The target is a head-tail adaptor protein from a Bacillus phage. Its site combines beta strands bearing both polar and hydrophobic side chains, the neighboring loops, and a short helix with aromatic residues.

Target sequence: MPSKRPDISGLNKRITFLKQTQGKDSYGAPTMVYKEVTSCWASVESQQLKEFITTYGTELQNIITFLIRSKQRVPITDDMMISFQGQKYKIVEIQPDLKSSMYDLIVAKAVS

The starting design is a helical minibinder of 76 residues: SSAEFFALALRALVYALARELERAIEAGRGRRSPLERMRLRSTAVQLKVFAEHLADPRVRRAILRELRRLEREIDQ

All structures and binding outcomes here are computed rather than measured. Each variant changes the binder and is compared with the parent, meaning the best design so far.

Does Arg37Lys loosen the binder's hold on the target? Yes, the predicted hold is far weaker. Arg37, on binder helix 2, forms a salt bridge with target Asp97 and rests against target Lys99. With lysine, the binder cannot be reliably placed. Since the charge is preserved, arginine's reach and broad guanidinium group probably matter.

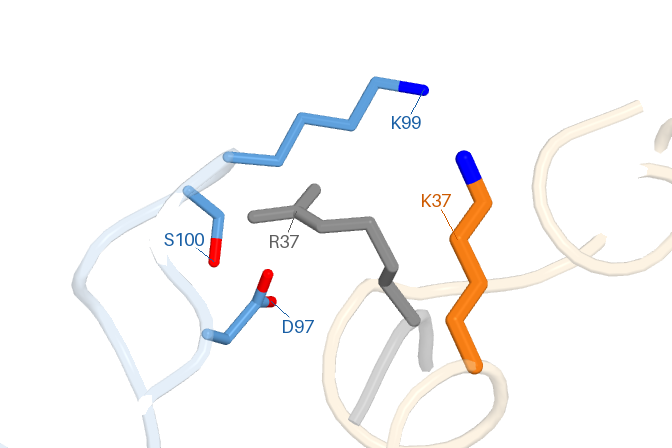
Arg37Lys near target Asp97 and Lys99, with the old side chain gray, the new one orange and target residues blue. The close-ups each come from a single predicted structure, whose polar contacts are dashed; the discussion ignores those that don't recur across predictions.

Is there any binding benefit from Arg39Gly? None, it is predicted to be a severe liability. Arg39, on helix 2, pairs with the target's Glu45 and hydrogen-bonds to its Ser43 and Gly10 backbone. Glycine only grazes target Ile8 and Leu67, and binder Gln46 loses contact with target Gln47. Removing the side chain likely costs a polar anchor and may also destabilize the helix.

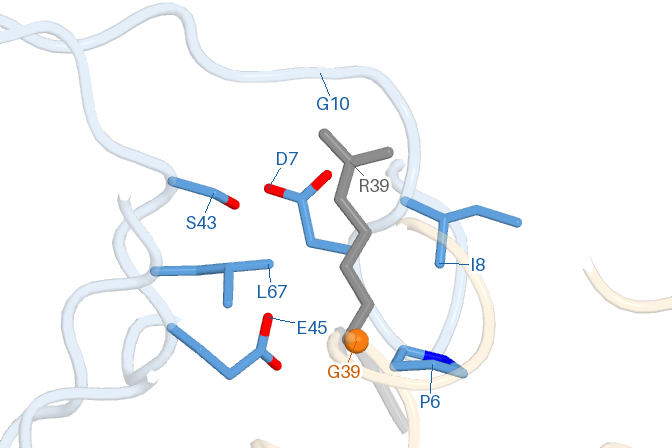
Arg39Gly near target Gly10, Ser43 and Glu45.

Does Met38Phe sacrifice binding strength? Yes, modelled strength falls sharply. Met38, on helix 2, nestles among target Leu67, Asp97 and Leu105, whereas the variant has no dependable bound arrangement. A rigid ring may not fit where flexible methionine does.

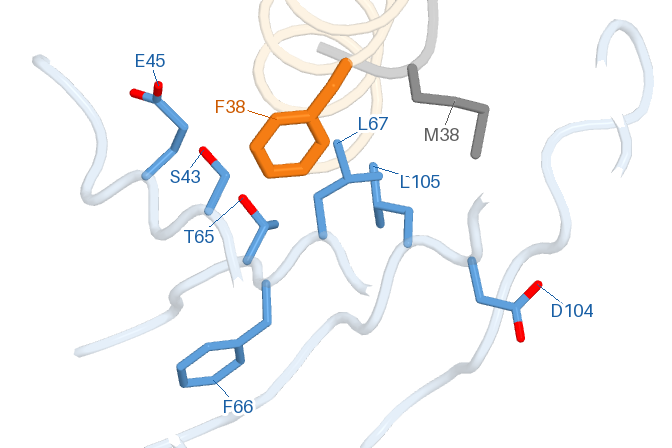
Met38Phe near target Thr65, Leu67 and Leu105.

What does Ser42Trp do to affinity? It greatly reduces predicted affinity. Ser42, on helix 2, hydrogen-bonds to target Thr65 and lies against target Glu45 and Leu105. No trustworthy placement emerges with tryptophan, which suggests too little room between this helix and the target's strands.

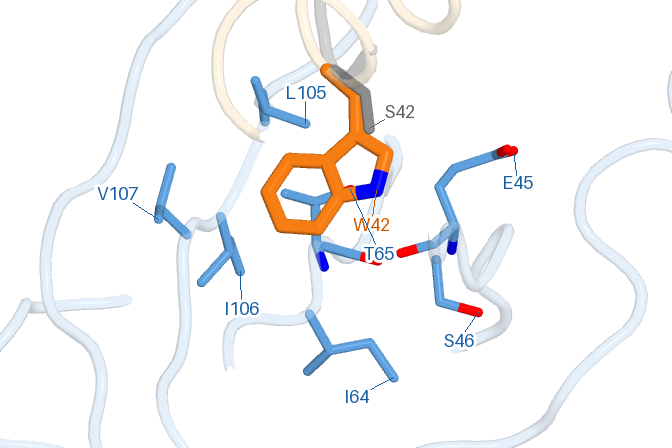
Ser42Trp, laid onto the parent's pose, near target Glu45, Thr65 and Leu105.

How does the Asp75Tyr variant bind compared with the parent? It is expected to bind about equally well. Asp75, on helix 3, makes a backbone hydrogen bond to target Lys99. Tyrosine keeps it and adds packing and hydrogen bonds with target Asp97 and Leu98. Binder Gln46 loses contact with target Gln47, however, so gains and losses may cancel. Asp75 stays.

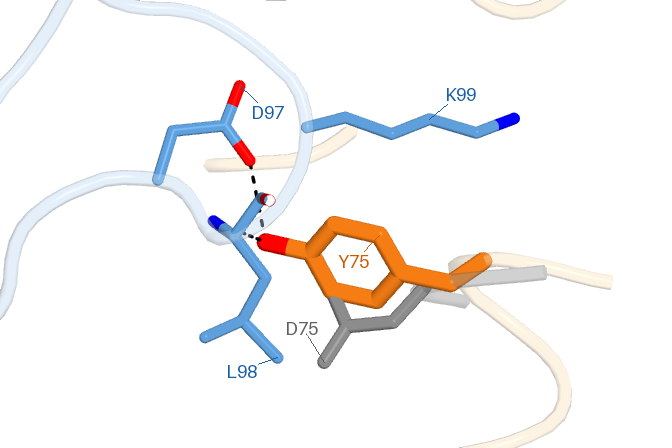
Asp75Tyr near target Asp97, Leu98 and Lys99.

Would the Leu13Val variant outcompete the parent? Plausibly not, as the predictions are evenly matched. Leu13, on helix 1, touches target Leu49 and Phe52, while the shorter valine reaches only Leu49. Contact with that aromatic ring seems dispensable from this position. The change is not kept.

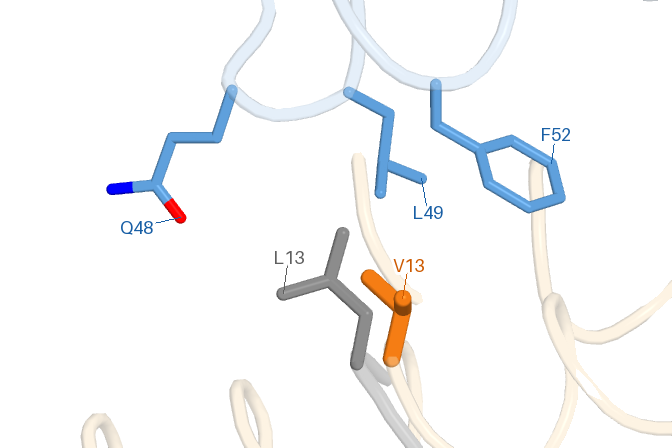
Leu13Val near target Gln48, Leu49 and Phe52.

Does Leu17Lys weaken the hold on the target? No, the predicted hold becomes firmer, and this variant becomes the parent. Leu17, on helix 1, lies against target Gln48 and Leu49, and lysine retains only the Leu49 contact. The contacts do not explain the gain. Possibly lysine suits a partly exposed position, with its hydrocarbon stem against the target and its charge in water.

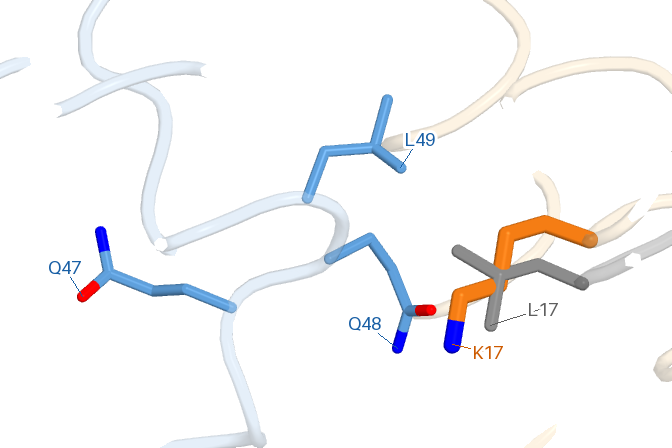
Leu17Lys near target Gln47, Gln48 and Leu49.

Does Gln46Ile bring any binding benefit? No, it is a predicted liability. In the current parent, Gln46 on helix 2 hydrogen-bonds to target Thr65 and to the backbone of target Ser46 and Gln48. Isoleucine still touches Thr65, but its nonpolar side chain cannot make those bonds, which probably explains the loss.

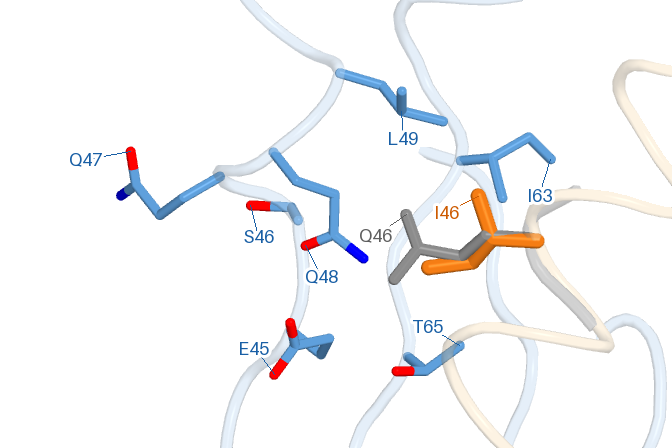
Gln46Ile near target Ser46, Gln48 and Thr65.

Does Ala9Gln cost binding strength? No, computed strength is roughly preserved. Ala9, on helix 1, sits against target Phe52, and glutamine meets target Tyr56 instead. Trading one aromatic neighbor for another appears to offer nothing, and alanine remains.

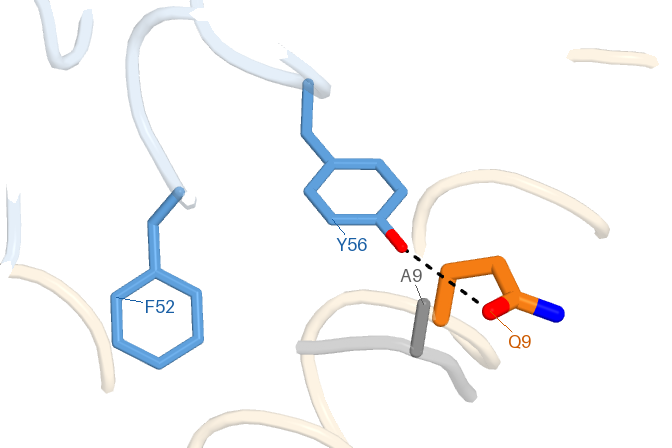
Ala9Gln near target Phe52 and Tyr56.

What effect does Arg29Lys have on affinity? It leaves predicted affinity about the same. Position 29 lies in a binder loop, where neither side chain makes lasting contact with the target. That is probably why a swap so costly at binder position 37 is harmless here. The parent keeps arginine.

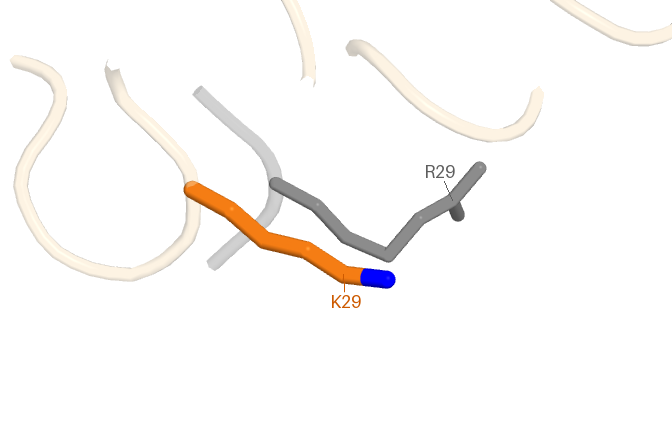
Arg29Lys, with no target residue near enough to be drawn.

How does the Gln46Ser variant compare with the parent? It is predicted to bind more weakly. Glutamine's hydrogen bonds give way to glancing contact with target Gln47 and Thr65. Binder Arg41 and Val45 also lose their packing against target Leu105 and Val107, respectively. Taken with isoleucine, serine suggests that this position needs both polarity and reach.

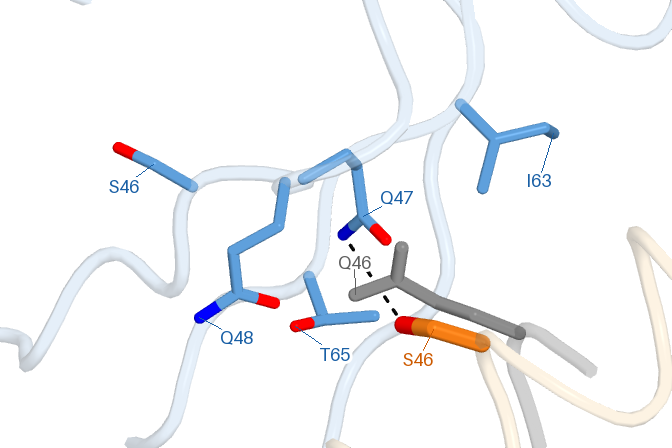
Gln46Ser near target Ser46, Gln47, Gln48 and Thr65.

Would the Leu13Gln variant beat the parent in competition for the target? Yes, the prediction is that it would, and it becomes the parent, carrying Lys17 along. Leucine touches target Leu49 and Phe52. Glutamine keeps Leu49, exchanges Phe52 for target Lys50 and Ile53, and hydrogen-bonds to the Lys50 backbone. Binder Ser2, Phe5 and Phe6 also gain contacts along the target's helix. A backbone bond that neither a leucine nor a valine side chain can offer may help seat helix 1.

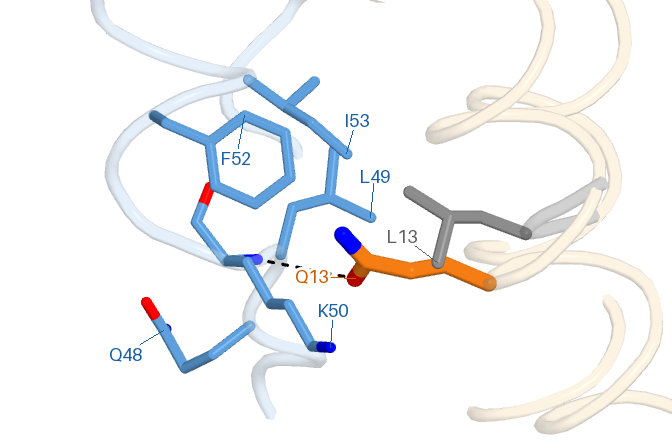
Leu13Gln near target Leu49, Lys50, Phe52 and Ile53.

Does His53Phe reduce the binder's grip? No, the modelled grip is essentially unaffected. His53, on helix 2, leans on target Leu60. Phenylalanine also reaches target Glu59, while binder Ser2 loses contact with target Tyr56. A more hydrophobic ring seems to bring no net advantage and is not adopted.

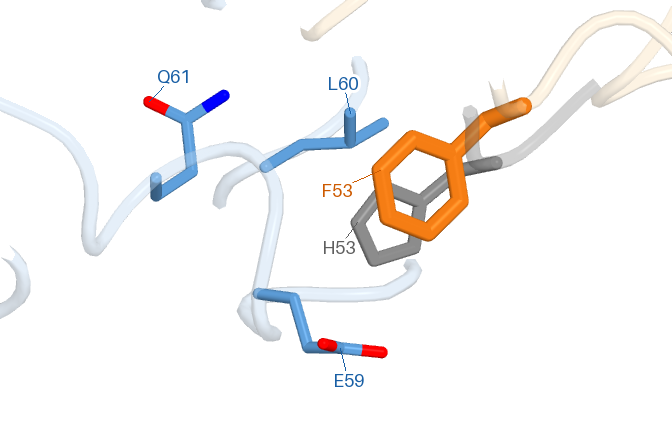
His53Phe near target Glu59, Leu60 and Gln61.

Is anything gained from His53Gln? Neither benefit nor harm is predicted. Glutamine preserves histidine's contact with target Leu60 and adds a hydrogen bond to the backbone of target Gln61, but binder Ser2 and Leu10 lose some packing. The position appears tolerant, and a new hydrogen bond need not improve a design. Histidine stays.

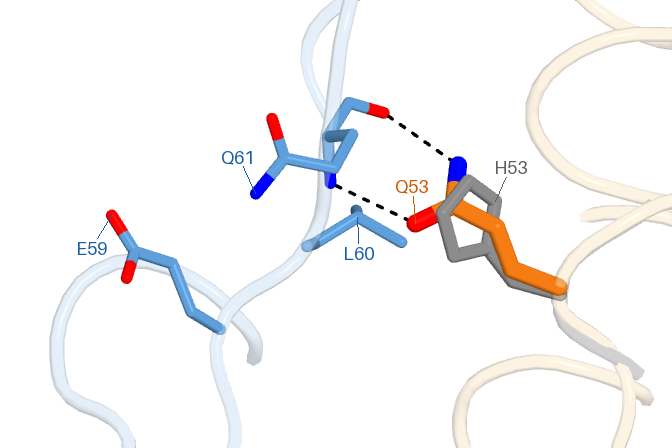
His53Gln near target Glu59, Leu60 and Gln61.

Does Met38Lys give up binding strength? Yes, the predicted loss is large. Methionine's packing with target Leu67, Asp97 and Leu105 disappears, and lysine finds no stable partner. The binder shifts, and its Arg37 loses the salt bridge to target Asp97. Burying a charge here is probably costly, while the phenylalanine result suggests that shape matters too.

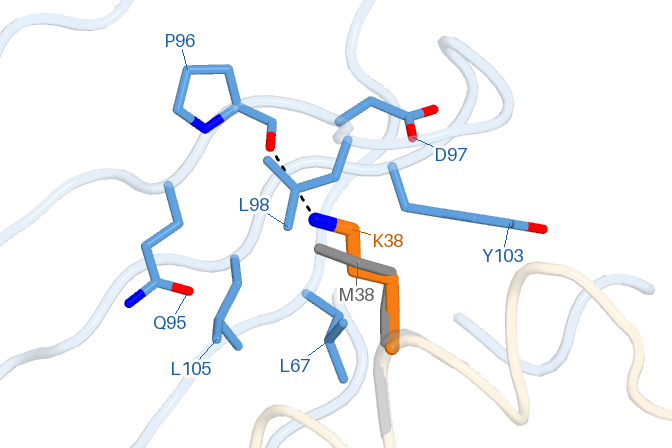
Met38Lys near target Leu67, Asp97 and Leu105.

What happens to affinity with Ser42Tyr? Predicted affinity drops steeply. Serine fits against target Glu45 and Thr65 and hydrogen-bonds to the latter, but the variant settles into no convincing complex. Tyrosine has a hydroxyl too, so bulk is the likely problem, as with tryptophan.

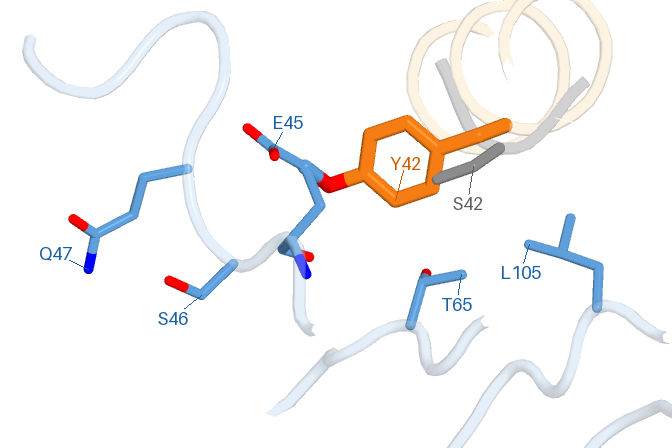
Ser42Tyr near target Glu45, Thr65 and Leu105.

The best design overall is Leu13Gln + Leu17Lys, predicted to bind far better than the start: SSAEFFALALRAQVYAKARELERAIEAGRGRRSPLERMRLRSTAVQLKVFAEHLADPRVRRAILRELRRLEREIDQ

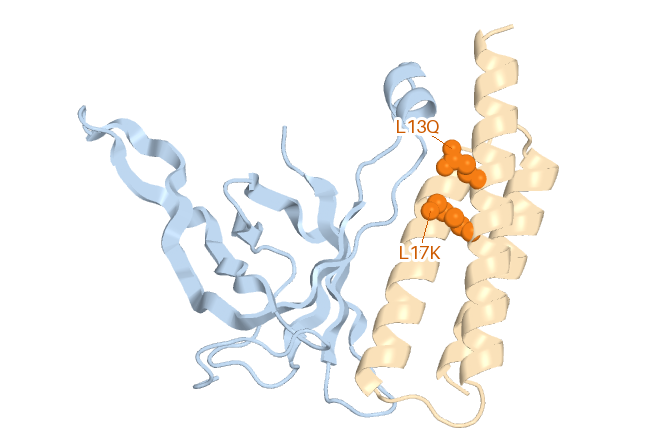
The final complex, with the target pale blue, the binder pale orange and the side chains of Leu13Gln + Leu17Lys as orange spheres.

The predictions favor a binder whose helix 2 fits closely against the target's strands and nearby loops. They favor arginine at binder positions 37 and 39 to pair with target Asp97 and Glu45, and flexible, nonpolar methionine at 38 against target Leu67 and Leu105. Near target Thr65, they favor a small serine at 42 and a glutamine at 46 long enough to bond with the target's backbone.

On binder helix 1, Phe5, Phe6, Ala9 and Leu10 cover the target's hydrophobic patch from Leu49 to Leu60. Beside them, long polar side chains are preferred to leucine: in the final model, binder Gln13 and Lys17 hydrogen-bond to the backbone of target Lys50 and Gln48, respectively. Binder positions 9, 29, 53 and 75 tolerate the changes tried, without clear gain. The choices to avoid, according to the predictions, are lysine at 37, lysine or phenylalanine at 38, glycine at 39, bulky aromatics at 42, and short or nonpolar side chains at 46.